Designing a nanobody against a Sutterella pili assembly chaperone

The target is a Gram-negative pili assembly chaperone domain protein from Sutterella sp. KLE1602.

Target sequence: MTLQKALVAGVLSLLLTASQASSGGFQLDRSRVLFEEGKTSVSFGVSNHYDAPALAKASVMNFDGTPSTAFASSPSIFQIPPKSTSQAQVVLLEQLPQDRESVFWLRVTTILANGNKAEQGNTIEFALAQRIKLFYRPKGLDEKCSGAAEQIRWEPTKTGIKAVNPSKVSMSLVNLKSSAKTFPIKDIVLPLSEKEWKLDVKPRDIVSFSYIDELGNHVEVPLNQK

Starting nanobody, numbered sequentially along the chain: QVQLQESGGGLVQPGGSLRLSCTASESLLSFVNVGWYRQISGKERELVARINFLGDSTDYSDSVKGRFTITRDNTKNTVYLQMNSLKRGDTAVYYCNALLLLDDGARNIWGQGTQVTVSS

Predicted structure:
């Protein structure tokens, strides 16, 4: 076993745990929450990698950033002991549309109990707000991200470009590529909706785009010009 | 709106005792920490004592260590500052402060203050 083999094992461990920051940080156990119809709740975990206890507050926002009435976190405020993970649930409270996917945000704000003291006698602890996508998917939509991706239309606008999503599922876009440049767009196009960006690119110049699917996979889609 | 209400200030002789109370309009479990600051006339506001949301960590300024004790009662949403062996130098306006955890950050909430006067 050479240093290269030990380094490869270490690199794989670092790659798998790089987002977990073992010496410090707060980490959600997933990059998104899929809430399937028929569930009453979905659990998620929040890890505290610090040596001090933390307090967390979890809330659900509508896609536009306003507070949601459709979901709540239970508990909404909870402790995370040092070097441990605490669990909470997203709970569905209202009926949602059954003819399309609905998209929300789960926000988790965390702070250490023993933050730094302020120079003037005020103690200000730094809070970390993290936001991940929360997707509600009705049964019987017989449509997946891959099918939705095939239906996306790219159209010019006066100031840039838009994506038209005629499908019943949302598209979590990552980037758009021309032969000359990659445009990071990191945005969601809701079902039966469209989204516009001020980008210097025409639809005919697009070679591909990329999205994140239900499982969190990064998928590149070549554009068929026919 | 979250509010903090102080009480228990007053006039006391050197060597005497007072107990300050700070009652929150919401559960103390929403606060990362709760503390007492004071402003001595002509000086900037300074930390006196602070207690975290678990009650397992307290901070005291050196000038009050051994004389003041901070405690919390979650069932009454109240934090107390027991002040013993008071000195003329403890004369100040005492403010309750709490660090409220919000959906999108944290915010300091201040009470109105209560006067403590140590005088013969």
């Amino acid at each position: 076993m050479t240093l290269q083999k030990a380094l490869v094992a270490g690199v794989l461990s670092l790659l798998l745990t790089a987002s977990q920051a073992s010496s410090g940080g707060f980490q959600l156990d997933r990059s998104r929450v899929l809430f399937e119809e028929g569930k009453t709740s979905v659990s998620f975990g929040v890890s505290n990698h610090y040596d001090a206890p933390a307090l967390a507050k979890a809330s659900v926002m509508n896609f536009d950033g306003t507070p949601s009435t459709a979901f709540a976190s239970s508990p909404s405020i909870f402790q995370i002991p040092p070097k441990s993970t605490s669990q909470a649930q997203v709970v569905l409270l209202e009926q949602l549309p059954q003819d399309r996917e609905s998209v929300f945000w789960l926000r988790v704000t965390t702070i250490l109990a023993n933050g730094n003291k302020a120079e003037q006698g005020n103690t200000i602890e730094f809070a970390l707000a993290q936001r991940i996508k929360l997707f509600y998917r009705p049964k019987g939509l017989d449509e997946k991200c891959s099918g939705a991706a095939e239906q996306i239309r790219w159209e010019p606008t006066k100031t840039g470009i838009k994506a038209v999503n005629p499908s019943k599922v949302s598209m979590s876009l990552v980037n758009l590529k021309s032969s000359a440049k990659t445009f990071p767009i990191k945005d969601i196009v809701l079902p039966l909706s469209e989204k516009e960006w001020k980008l210097d690119v025409k639809p005919r110049d697009i070679v591909s785009f990329s999205y994140i699917d239900e499982l969190g996979n990064h998928v590149e889609v070549p554009l068929n010009q026919k | 709106q979250v509010q903090l209400q102080e009480s228990g200030g007053g006039l006391v002789q050197p060597g005497g005792s007072l107990r300050l109370s700070c009652t929150a309009s919401e559960s103390l479990l929403s606060f990362v920490n709760v503390g007492w600051y004071r402003q001595i006339s002509g000086k900037e506001r300074e930390l006196v004592a602070r207690i975290n949301f678990l009650g397992d960590s307290t901070d005291y300024s050196d000038s009050v260590k051994g004389r003041f004790t901070i405690t919390r009662d979650n069932t009454k949403n109240t934090v107390y500052l027991q002040m013993n062996s008071l000195k003329r130098g403890d004369t100040a306006v005492y403010y309750c402060n709490a660090l409220l955890l919000l959906d999108d950050g944290a915010r300091n909430i201040w009470g109105q203050g209560t006067q403590v006067t140590v005088s013969s």

All structures and binding outcomes here are computer predictions, not measurements.

1. Q: What do the binder swaps S30N, L54F, D103Y and G105S do to the starting design, our first reference?

A: Predicted binding is greatly reduced, and the variant has no reliable pose. In the reference, D103 in CDR3 forms a salt bridge with target K57 and a backbone hydrogen bond to target T109. Tyrosine cannot supply that charge, a plausible cause, though any of the four swaps could contribute.

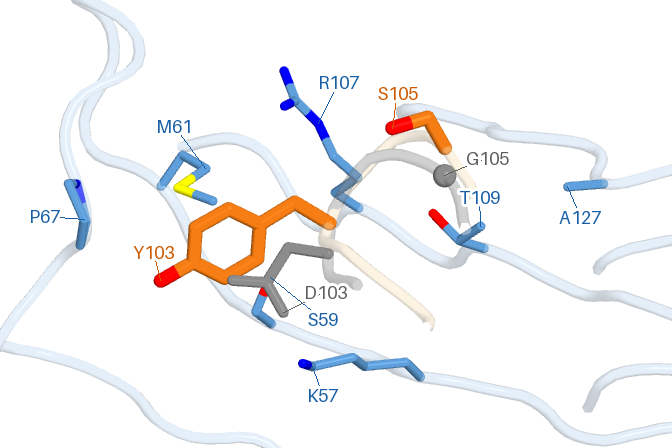
D103Y and G105S near target K57, T109 and A127, with old side chains gray, new ones orange and target residues blue. Here and below, any dashes link polar atoms that lie close in one sampled model; the text follows the consensus of the predictions, so the two can differ.

2. Q: What about D104P alone?

A: It is expected to hurt. Binder D104 only grazes target R107 and T109, yet the variant's placement becomes uncertain. Proline may distort CDR3, or the acid may be useful near the target's arginine.

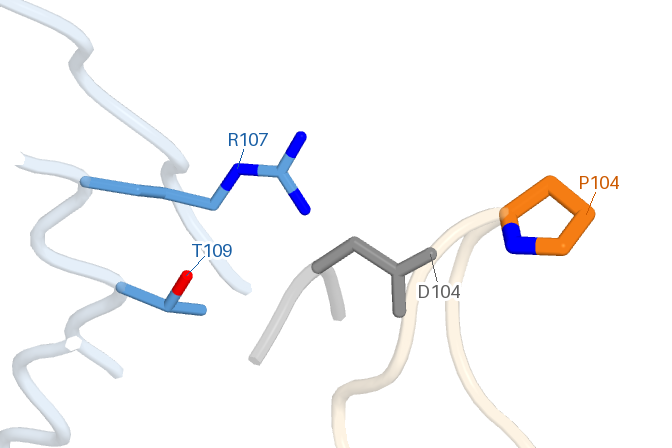
D104P laid onto the reference pose, beside target R107 and T109.

3. Q: How do S30R, F31H, R50H and L101I fare?

A: Predicted binding is reduced, with no dependable pose. The first three binder positions make only glancing contacts, whereas L101 rests against target L55, A56, K57 and I111. Isoleucine branches closer to the backbone and may fit poorly, but its effect is not isolated.

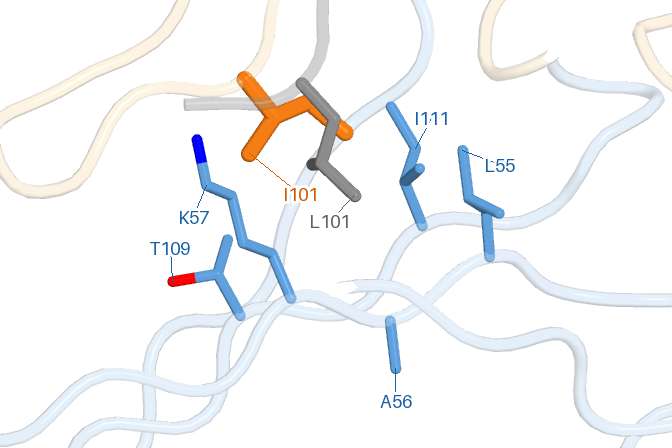
L101I laid onto the reference pose, near target L55, A56, K57 and I111.

4. Q: What follows from S30D, L99R, L102A and G105F?

A: This set is expected to hurt badly. Binder L99 lies against target E125, while the other three barely reach the target. Arginine might seem a natural partner for that glutamate, but no trustworthy pose emerges to show a pairing.

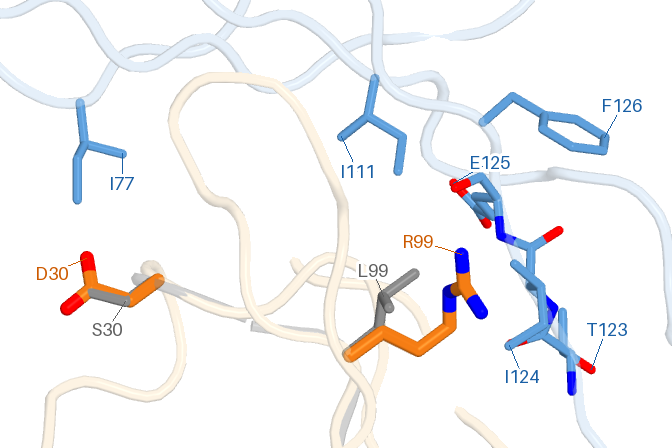
S30D and L99R laid onto the reference pose, with target I77, I111 and E125.

5. Q: What happens with D103T and G105Y?

A: Predicted binding falls sharply, and the pose is unresolved. Threonine removes the charge that pairs with target K57. Tyrosine adds bulk where the binder's glycine skims target T109 and A127. Either could be responsible.

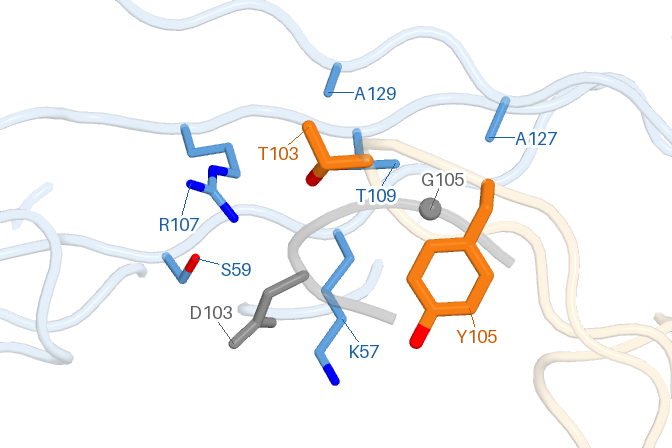
D103T and G105Y laid onto the reference pose, near target K57, T109 and A127.

6. Q: What do N33Y and L54V do?

A: They are expected to help, and this variant becomes the reference. In CDR1, binder position 33 trades a faint contact with target A113 for one with target E125. In CDR2, the smaller V54 keeps leucine's contact with target P53 but loses that with Q79. These shifts do not clearly explain the gain.

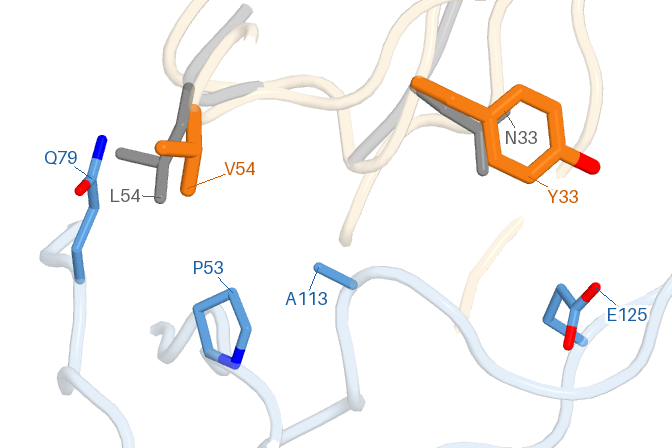
N33Y and L54V with target P53, Q79, A113 and E125.

7. Q: How does D103S fare alone?

A: Predicted binding is greatly reduced, leaving no reliable pose. In this reference, binder D103 pairs with target K57 and makes backbone hydrogen bonds to target R107 and T109. Serine is small and polar but neutral, so this single swap suggests that the charge matters.

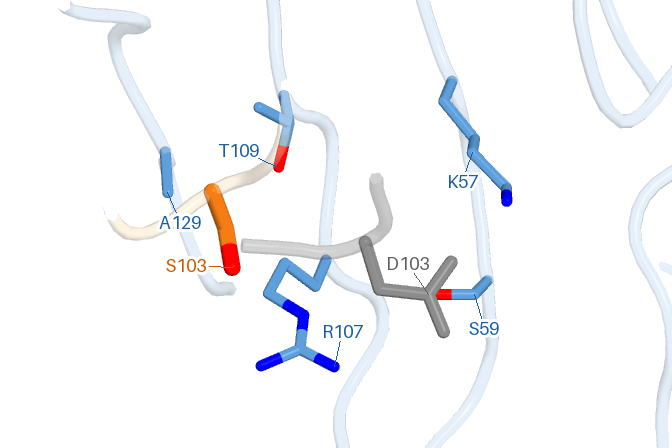
D103S laid onto the reference pose, near target K57, R107 and T109.

8. Q: What about L29S, F31H, D103I and G105K?

A: Together they are expected to hurt severely, and the binder's placement is uncertain. Binder L29 and F31 brush target L55 before the swaps. Isoleucine at 103 forfeits the salt bridge, and lysine at 105 adds positive charge to a loop facing target K57 and R107. The lost bridge may be explanation enough.

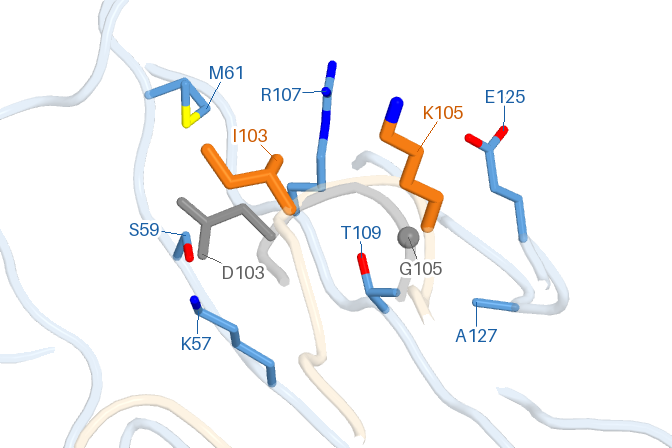
D103I and G105K near target K57, R107, T109 and A127.

9. Q: What comes of G105P and N108L?

A: Predicted binding drops steeply, without a dependable pose. Binder G105 only skims the target and N108 has no lasting contact, so lost contacts explain little. Replacing flexible glycine with rigid proline may misshape CDR3, though N108L could also contribute.

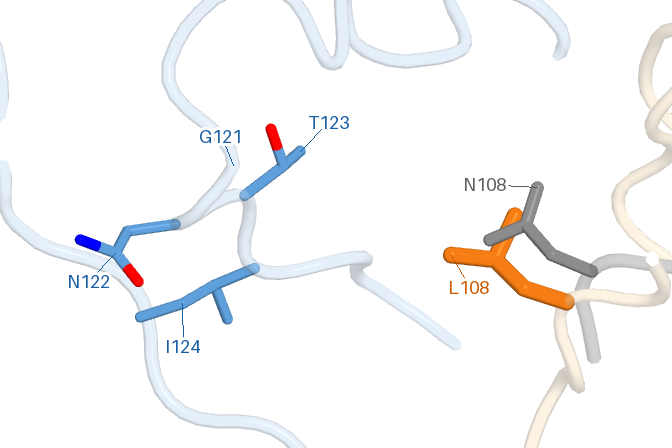
N108L near target G121, N122, T123 and I124.

10. Q: How do S30D and L101I fare as a pair?

A: They are expected to hurt considerably, and no clear pose forms. Aspartate puts a charge where binder S30 grazes the hydrophobic target residues L55 and I77. Isoleucine reshapes the side chain lying across target L55 to K57 and I111. Either could spoil the fit.

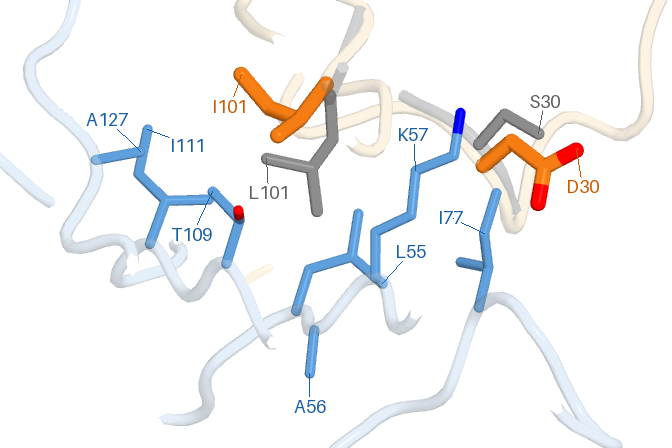
L101I and S30D laid onto the reference pose, near target L55, K57, I77 and I111.

11. Q: What does D56G do?

A: Predicted binding is improved, and the swap joins the reference. Neither residue at binder position 56 holds a contact, but its CDR2 neighbors shift. N52 gains a hydrogen bond to the backbone of target A113, and V54 now meets target L55. Binder F53 gives up packing against target P53, A54 and L55 and gains a backbone hydrogen bond to target Q79. Glycine probably lets the loop settle differently.

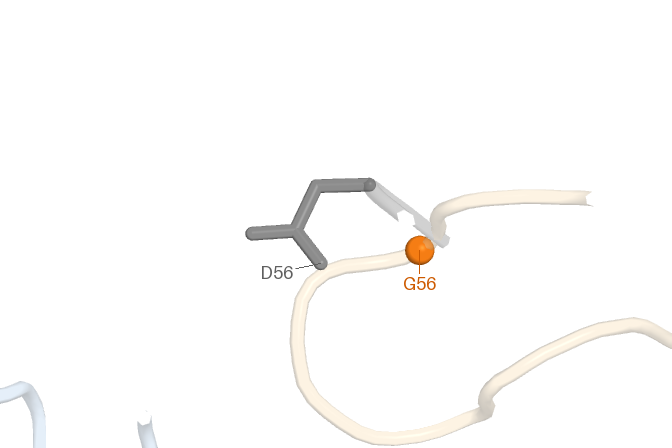
D56G, with no target residue close enough to be drawn.

12. Q: What about Y33K, V34M, G55R and L100H?

A: The set is expected to help, and all four carry forward into the reference. Binder K33 forms a salt bridge with target E125, which tyrosine only grazed. Where glycine offered little, binder R55 lies along target P53, N114 and G115 and hydrogen-bonds to the A113 backbone. Binder N52 moves its hydrogen bond to the backbone of target N114, and F53 loses its bond to target Q79. Binder M34 and H100 make no steady contact. K33 and R55 are the likeliest contributors, though neither is tested alone.

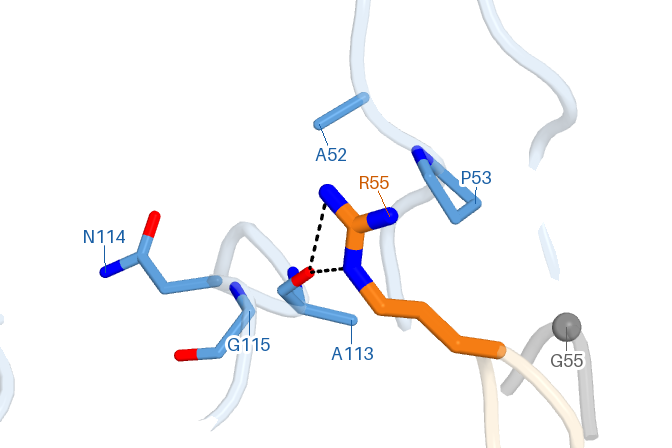
G55R beside target P53, A113, N114 and G115.

13. Q: What is the effect of D104R?

A: Predicted binding is reduced. Where aspartate made light contact, the binder's arginine presses against target R107, bringing two positive charges together. Binder V32 also loses its packing with target I111. Repulsion is a likely cause, and both swaps at 104 fit a preference for the acid.

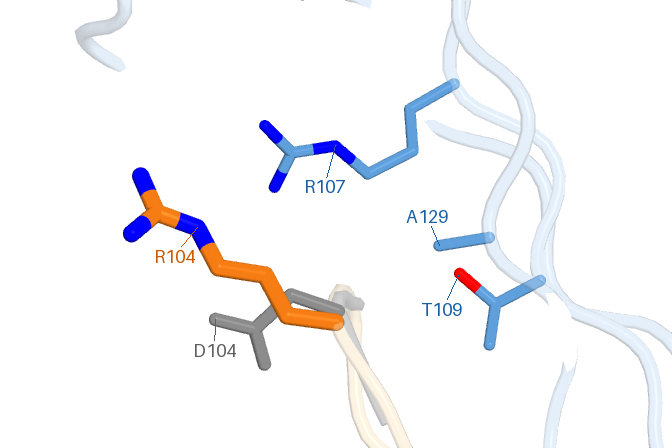
D104R near target R107, T109 and A129.

14. Q: How do S30Y, F53T, T58Y and L101V fare?

A: They are expected to hurt greatly, and the pose becomes unreliable. Binder S30 and F53 have only slight contacts in the reference, and T58 has no steady one. Valine shortens L101 and may underfill its site at target L55 and I111, but the blame cannot be separated.

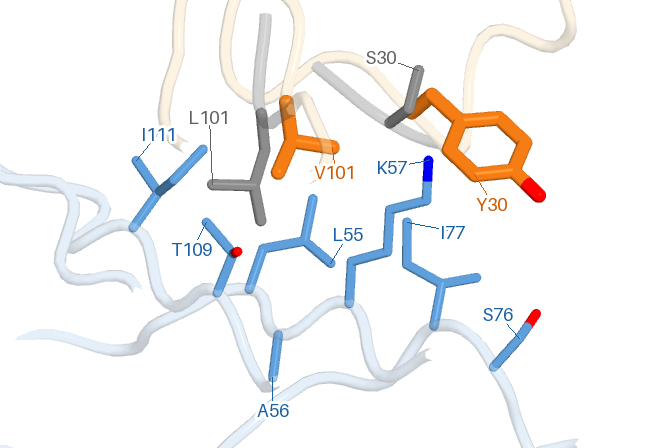
L101V and S30Y near target L55, K57, I77 and I111.

15. Q: What do R55N and D103E do?

A: Predicted binding is much reduced. Binder E103 keeps the salt bridge to target K57 and makes backbone hydrogen bonds to target R107 and T109. The shorter binder N55 loses arginine's close packing and its hydrogen bond to target A113. That loss may be the cause, although glutamate's extra length could also cost something.

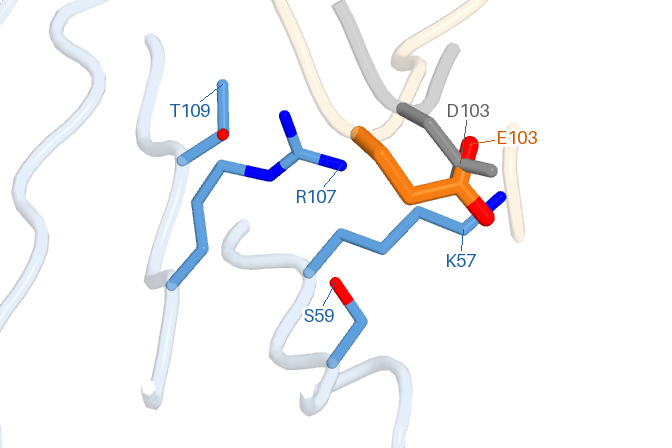
D103E near target K57, R107 and T109.

The best design is variant 12, which carries N33K, V34M, L54V, G55R, D56G and L100H relative to the start. Its predicted binding is greatly improved, and its interface is modelled with confidence.

Its sequence: QVQLQESGGGLVQPGGSLRLSCTASESLLSFVKMGWYRQISGKERELVARINFVRGSTDYSDSVKGRFTITRDNTKNTVYLQMNSLKRGDTAVYYCNALHLLDDGARNIWGQGTQVTVSS

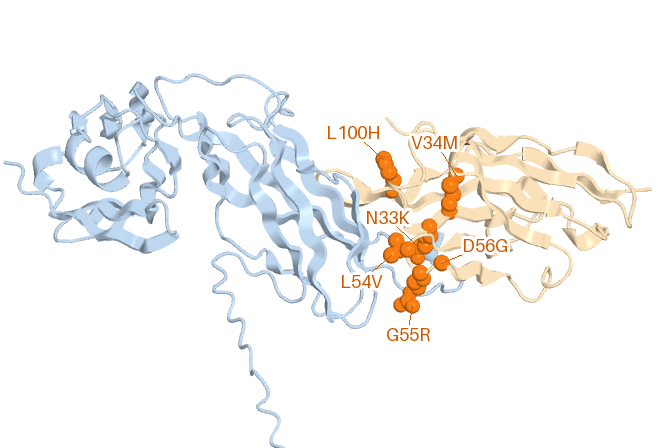
The whole final complex, with the target pale blue, the binder pale orange and side chains that differ from the start as orange spheres.

What does this target want? The predictions favor aspartate at binder 103, paired with target K57, and lysine at binder 33, paired with target E125, which binder L99 also contacts. They favor hydrophobic side chains at binder V32, V54 and L101, covering the target patch around L55, I111 and A113. Along the target's A113 to N116 loop, they favor hydrogen-bonding partners at binder R50, N52 and R55, with glycine at binder 56 apparently helping CDR2 settle.

The predictions argue against a neutral residue at binder 103 and against proline or arginine at 104. Swaps at binder S30, L101 and G105 also appear only in variants with reduced predicted binding, but always alongside other changes, so keeping those residues is a more tentative lesson.